# A nanobody against a helix-turn-helix transcriptional regulator from Bacillota

Target sequence: MYENMKALMGAKGISIETLAKLLGLHRDTVTNKLNGESEFTYGQAELIQEVLFPEYNIRYLFRRTQSA

Starting nanobody, numbered sequentially along the chain: QVQLVESGGGLVQAGGSLRLSCTASGRVSEILLVAWFRQAPGKERDRVSAILLDIDQTWYHDSVKGRFTISRDNAKNTVYLQMNSLKPEDTAVYYCAARLVGGSPQEGRRYYWGQGTQVTVSS

Computed backbone of the complex, before any changes:
């Protein structure tokens, strides 16, 4: 699970639909990635950081934590 | 296909103001984000401001916060950069750039770019 990025999306009002539009993916696919069921590619991660979260380090944004 | 045309650049004295315009044509309904970049001689092109058209979320580089304001007029397909309290270090070519809904790996493009407009701030 990408807890840091999910928290920042909430703080900025950035929806799963906005990520889906940016990445050209279905919103269900983005949901699965955010929950850690699959991974963002490096190119997708760079695009998200560059466009939506340029003030944050990419390693911080995509730091994964184990979900219970 | 999206075309972007910048206007409003010029020569201004320090402390002055300019408003840049970026008018989009073509497939404008697919634009997700518009950004302003600037490039001074010998430097990299840097993103100065951006607006996410979906939710009107804005971003500003720290060096321009409080002085520059990005806005839009959807009826004219135009994004503006109001630049106040201009400094000599703001001197650069300013570029409008648009990012569309859904990146295409086949095209390999991340931004559609305008031709740029020169801004020169004299002391």
């Amino acid at each position: 699970m990408y807890e840091n990025m999910k928290a920042l999306m909430g703080a900025k009002g950035i929806s799963i639909e906005t990520l889906a539009k940016l990445l050209g993916l279905h919103r269900d696919t983005v949901t699965n990635k955010l929950n850690g069921e699959s991974e963002f590619t490096y190119g997708q991660a760079e695009l998200i950081q560059e466009v939506l979260f340029p003030e944050y380090n990419i390693r911080y944004l995509f730091r994964r934590t184990q979900s219970a | 296909q999206v075309q972007l045309v910048e206007s409003g650049g010029g020569l201004v004295q320090a402390g002055g103001s300019l408003r840049l315009s970026c008018t989009a044509s073509g497939r404008v309904s697919e634009i997700l984000l518009v950004a302003w970049f600037r490039q001074a001689p010998g430097k990299e092109r840097d993103r100065v401001s951006a607006i996410l058209l979906d939710i009107d979320q804005t971003w500003y580089h720290d060096s321009v916060k409080g002085r520059f304001t990005i806005s839009r007029d959807n009826a004219k397909n135009t994004v503006y950069l109001q630049m106040n309290s201009l400094k000599p270090e703001d001197t650069a070519v300013y570029y409008c750039a648009a990012r569309l809904v859904g990146g295409s790996p086949q095209e390999g493009r991340r931004y559609y770019w305008g031709q740029g407009t020169q801004v020169t701030v004299s002391s």

All structures and binding effects here are computed, not measured.

## CDR1 and CDR3 at the target's helices

We begin with Leu32Lys + Arg99Lys + Tyr111Phe, and the binder is predicted to bind far worse. Its Leu32 originally rests against target Lys21 and Leu22, Arg99 against target Leu47, and Tyr111 grazes target Glu50 and Val51. The variant has no reliable pose, but a lysine plausibly suits neither the leucine nor the like charge beside position 32.

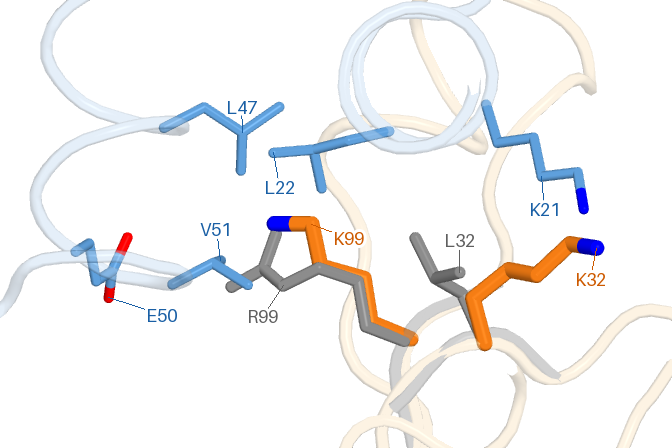
Arg99Lys and Leu32Lys are overlaid on the earlier pose near target Lys21, Leu22 and Leu47, with old side chains gray, new ones orange and target residues blue. These views use one predicted model apiece and draw its polar contacts as dashes; the text follows the consensus of the predictions, so the two can differ.

With Leu33Phe + Leu52Asp + Arg110Lys, the binder likely ranks far below the working design, still our starting sequence. There, binder Leu33 brushes target Val51, binder Leu52 meets the target's own Leu52, and Arg110 forms a salt bridge with target Glu50. No convincing complex emerges, perhaps because aspartate brings charge into a hydrophobic contact.

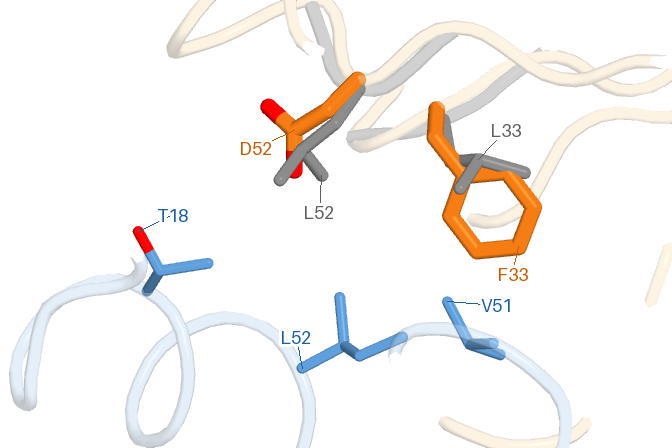
Leu33Phe and Leu52Asp are overlaid on the earlier pose beside target Val51 and Leu52.

The predicted effect of Leu32Phe + Gln57Ser + Arg99Phe on binding is strongly favorable. Binder Phe32 keeps target Lys21 and Leu22 and adds Thr18, Val51 and Leu52. Binder Phe99 extends from target Leu47 to Leu22 and Val51, while position 57 still only skims target Lys12. The unchanged binder Arg109 gains hydrogen bonds to the backbone of target Lys21 and Leu22.

Broad, nonpolar rings appear to cover this leucine and valine surface well, although we cannot divide the credit. All three changes enter the working design.

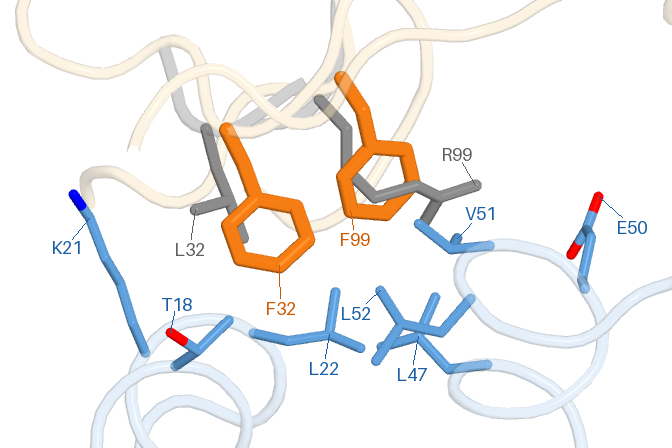
Leu32Phe and Arg99Phe are shown with target Thr18, Lys21, Leu22, Leu47, Val51 and Leu52.

Against that new working design, the Ser57His + Phe99Glu + Arg109Tyr variant loses heavily on predicted affinity. Its pose is uncertain, but glutamate would put charge on the patch that binder Phe99 covers, and tyrosine lacks the multiple hydrogen-bond donors of Arg109.

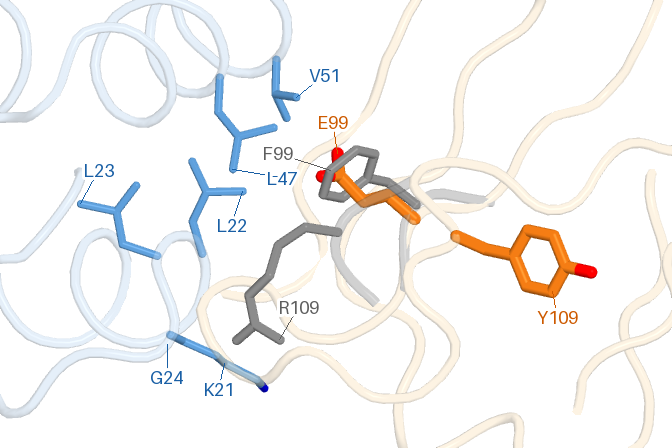
Phe99Glu and Arg109Tyr are overlaid on the earlier pose near target Lys21, Leu22, Leu47 and Val51.

## CDR2 and the surrounding loops

As for Ile55Gln + Trp59Tyr + Phe99Tyr, the binder ends up binding worse in the prediction. Its position 55 trades packing on target Ile14 for hydrogen bonds to target Thr18 and the Gly13 backbone. Position 59 leaves target Pro54 and Glu55 for Lys12 and Ile14, while Tyr99 keeps the phenylalanine's partners. The new hydrogen bonds may not repay what is lost.

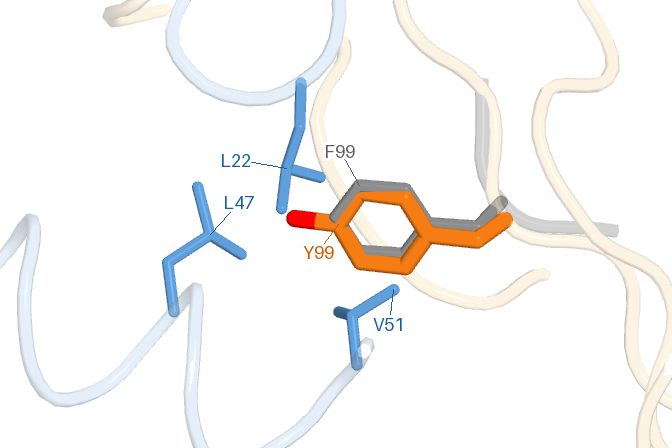
Phe99Tyr is shown against target Leu22, Leu47 and Val51.

With Leu52Phe + Asp54Thr + Arg109Thr, we expect a binder far below the working design. Binder Leu52 now sits against target Thr18, to which Asp54 hydrogen-bonds. The variant cannot be placed reliably, and threonine is probably too short to reproduce Arg109's backbone bonds.

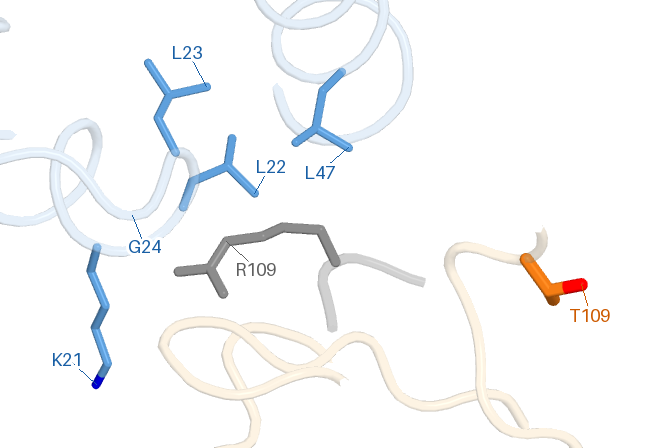
Arg109Thr is overlaid on the earlier pose near target Lys21, Leu22 and Leu47.

The computed effect of Glu30Ser + Gln106Asp + Glu107Asp is about neutral. None of these binder positions holds a steady contact before or after, which may explain the tolerance. Binder Thr58 gains a backbone hydrogen bond to target Lys12, but we keep the working design.

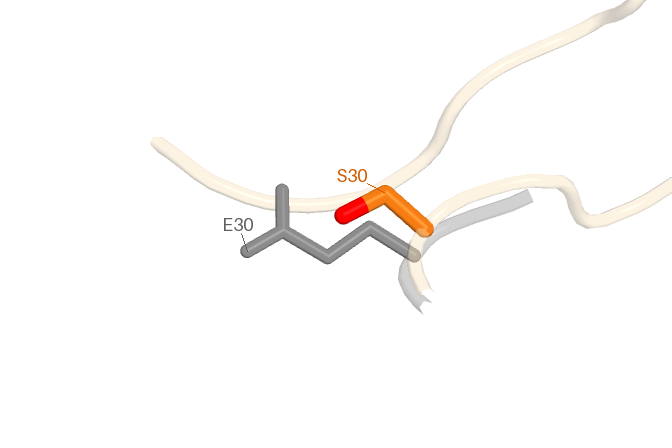
Glu30Ser is shown with no target residue close enough to draw.

Against the working design, Asp54Thr + Ile55Thr + Arg109Pro loses badly on modelled affinity. Binder position 54 swaps its hydrogen bond to target Thr18 for packing on Lys21, and position 55 leaves target Ile14 and only grazes Thr18. Pro109 still touches target Leu47 but, having no donor, loses both backbone bonds.

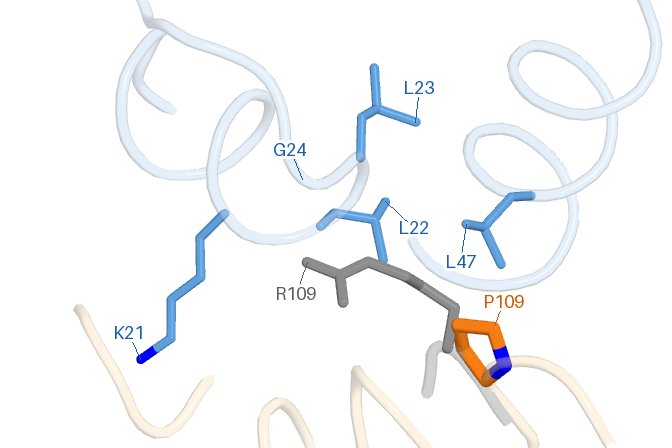
Arg109Pro is shown near target Lys21, Leu22 and Leu47.

## The patch around target Leu22 and its rim

As for Phe32Asn + Leu52Pro + Tyr111His, predicted binding ends up far worse, with no dependable pose. A small, polar asparagine is unlikely to replace the broad packing of binder Phe32, and proline may distort CDR2.

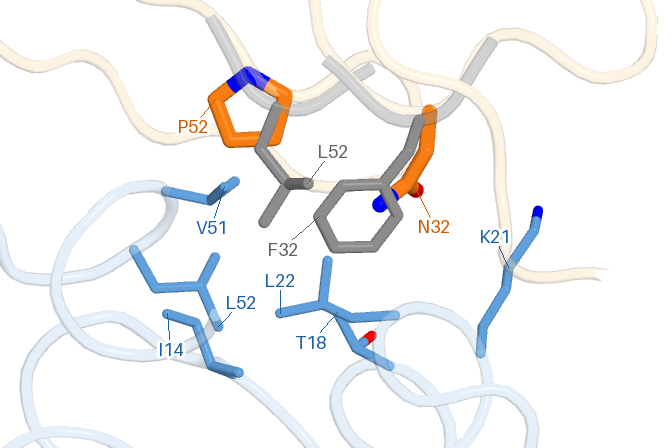
Phe32Asn and Leu52Pro are overlaid on the earlier pose near target Thr18, Leu22, Val51 and Leu52.

With Leu33Tyr + Phe99Ser + Arg109Lys, the binder likely falls well below the working design. We have no trustworthy pose, but serine would leave target Leu22, Leu47 and Val51 less covered. Lysine preserves the charge at binder position 109, though not arginine's branched array of donors.

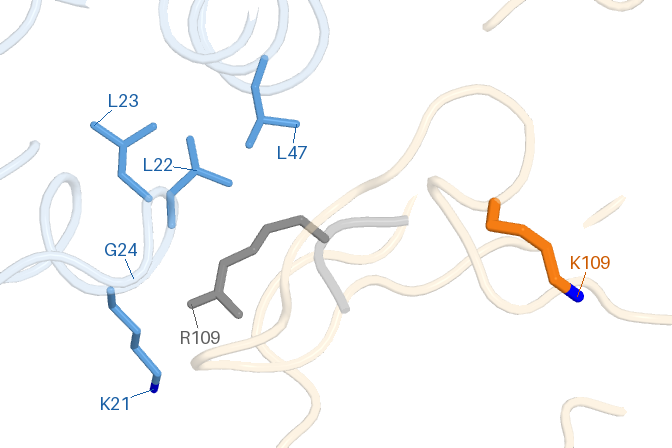
Arg109Lys is overlaid on the earlier pose near target Lys21, Leu22 and Leu47.

The predicted effect of Ile55Met + Trp59Tyr + Phe99Leu is severely detrimental. Binder Met55 keeps target Ile14 and adds Gly13 and Thr18, but Tyr59 abandons target Pro54 and Glu55 for Lys12 and Leu52. Of its position's former partners, binder Leu99 retains only target Val51, suggesting that hydrophobicity alone is insufficient.

Elsewhere in the binder, Phe32 loses target Val51, Arg109 loses its bond to target Lys21, and Asp54 switches from target Thr18 to a salt bridge with Lys21.

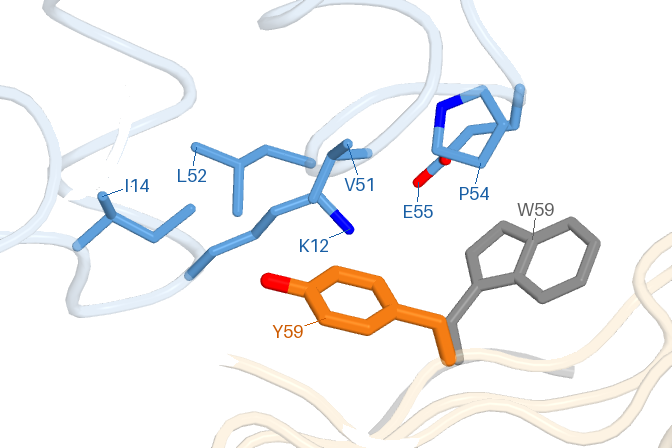
Trp59Tyr is shown among target Lys12, Leu52, Pro54 and Glu55.

Against the working design, Ser57Thr + Val101Pro + Arg109Phe loses on predicted affinity. Binder Pro101 loosens the packing on target Lys21 and Leu22, and Phe109 makes no lasting contact. Those losses seem to outweigh the binder's gains: Thr57 bonds to the target Lys12 backbone, Trp59 reaches target Leu52, and Arg110 pairs with target Glu50.

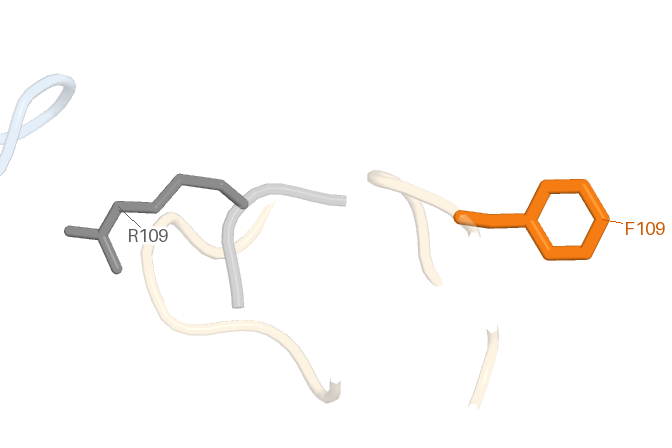
Arg109Phe is shown with the old binder laid onto the new pose and no target residue close enough to draw.

As for Leu52Ala + Trp59Leu + Arg109Val, the binder is expected to bind much worse, and its pose is unresolved. All three side chains shrink, and the last two can no longer donate hydrogen bonds to target Glu55 or the backbone of Lys21 and Leu22.

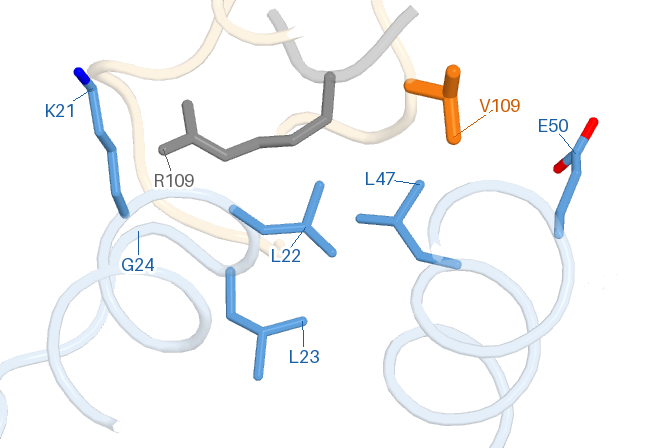
Arg109Val is overlaid on the earlier pose near target Lys21, Leu22 and Leu47.

With Leu33Ile + Leu52Asn + Phe99Ala, the binder likely ranks far beneath the working design. Again no credible pose appears. Removing the ring at binder position 99 and making position 52 polar would both be expected to weaken hydrophobic packing.

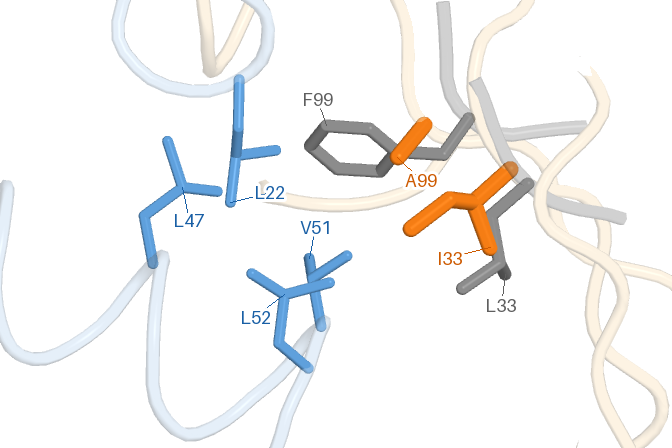
Phe99Ala and Leu33Ile are shown with target Leu22, Leu47, Val51 and Leu52.

## CDR2 beside target Lys12, Ile14 and Thr18

The modelled effect of Asp54Glu + Arg110Glu + Tyr111Trp is roughly neutral, so the working design stays. Binder Glu54 loses the hydrogen bond to target Thr18, but Trp111 gains one to target Glu50, and framework Arg47 bonds to that glutamate's backbone. These may offset each other. Binder position 110 has no steady contact with either charge.

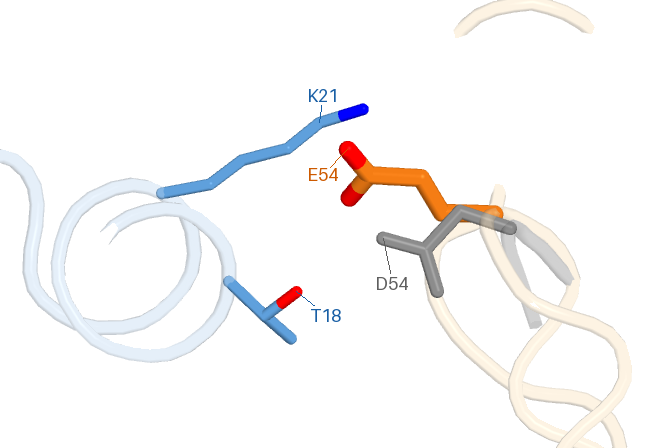
Asp54Glu is shown beside target Thr18 and Lys21.

Against the working design, Ser57His + Thr58Arg + Phe99Tyr comes out behind on predicted affinity. Binder His57 packs against target Lys12 and bonds to its backbone, Arg58 finds no steady partner, and Tyr99 keeps the existing contacts. These contacts don't explain the loss, though both Tyr99 variants fare worse, so its hydroxyl may be unwelcome.

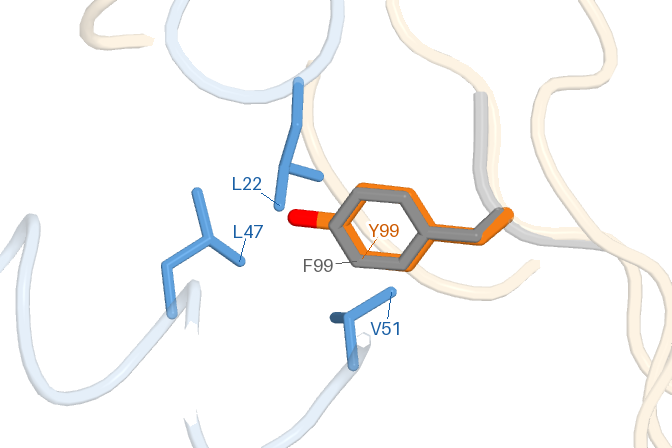
Phe99Tyr is shown with target Leu22, Leu47 and Val51.

As for Leu33Tyr + Asp54Thr + Ser57Glu, computed binding ends up far worse. Binder positions 33 and 57 previously make only glancing contacts, while Asp54 bonds to target Thr18. Without a reliable pose the cause stays open, although every variant carrying Thr54 fares badly.

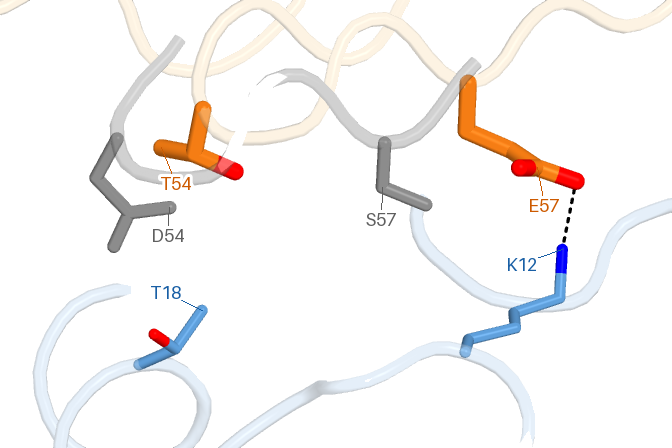
Ser57Glu and Asp54Thr are overlaid on the earlier pose near target Lys12 and Thr18.

With Leu52Ile + Leu53Ile + Ser104Thr, the binder likely ranks above the working design. Its position 52 shifts from target Thr18 to Ile14, while positions 53 and 104 remain without steady contacts. Binder Asp54 exchanges its bond to target Thr18 for a salt bridge with Lys21, and Thr58 gains a backbone bond to target Lys12. Isoleucine may seat CDR2 better, but it is not tested alone. We keep all three changes.

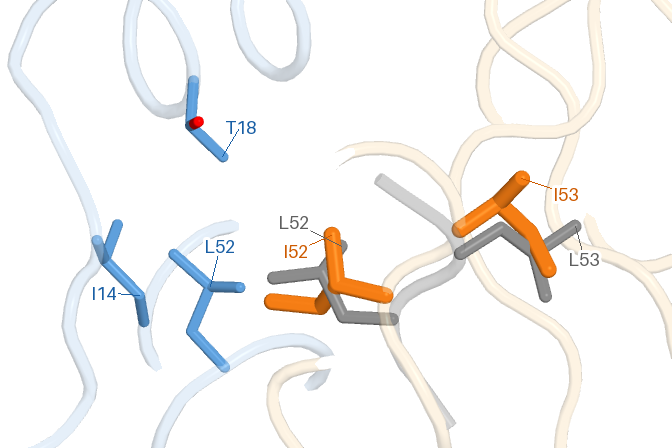
Leu52Ile and Leu53Ile are shown with target Ile14, Thr18 and Leu52.

## What this target wants

The best design combines Leu32Phe + Leu52Ile + Leu53Ile + Gln57Ser + Arg99Phe + Ser104Thr. It is predicted to bind far better than the start, with moderate confidence in the interface.

Final sequence: QVQLVESGGGLVQAGGSLRLSCTASGRVSEIFLVAWFRQAPGKERDRVSAIIIDIDSTWYHDSVKGRFTISRDNAKNTVYLQMNSLKPEDTAVYYCAAFLVGGTPQEGRRYYWGQGTQVTVSS

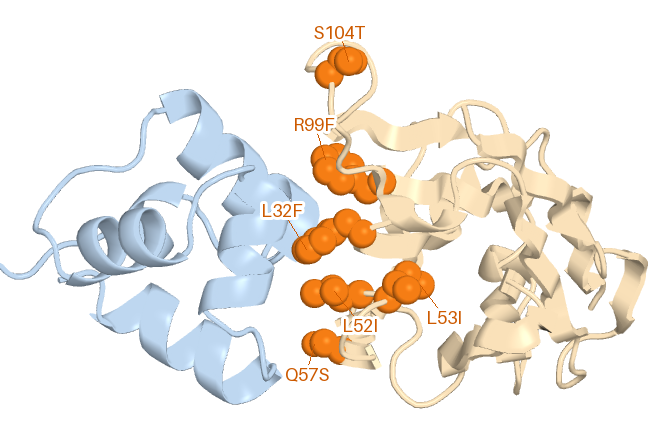
The final complex shows the target in pale blue, the binder in pale orange and side chains differing from the start as orange spheres.

Because changes always come in threes, these lessons are inferences. The predictions favor phenylalanines at binder positions 32 and 99, together covering target Leu22, Leu47, Val51 and Leu52, with binder Val101 alongside. They favor arginine at 109 for bonding to the backbone of target Lys21 and Leu22, and every variant replacing it fares worse.

In CDR2, they favor isoleucines at 52 and 55 against target Ile14, an acidic residue at 54 near target Lys21, and tryptophan at 59 on target Pro54 and Glu55. Binder positions 57 and 58 add hydrogen bonds to target Lys12, and framework Arg47 holds the target Val51 backbone.

Binder positions 30, 106, 107 and 110 look tolerant. The predictions argue against small, polar or charged side chains at 32, 52 and 99, and against giving up hydrophobic packing merely to add a hydrogen bond.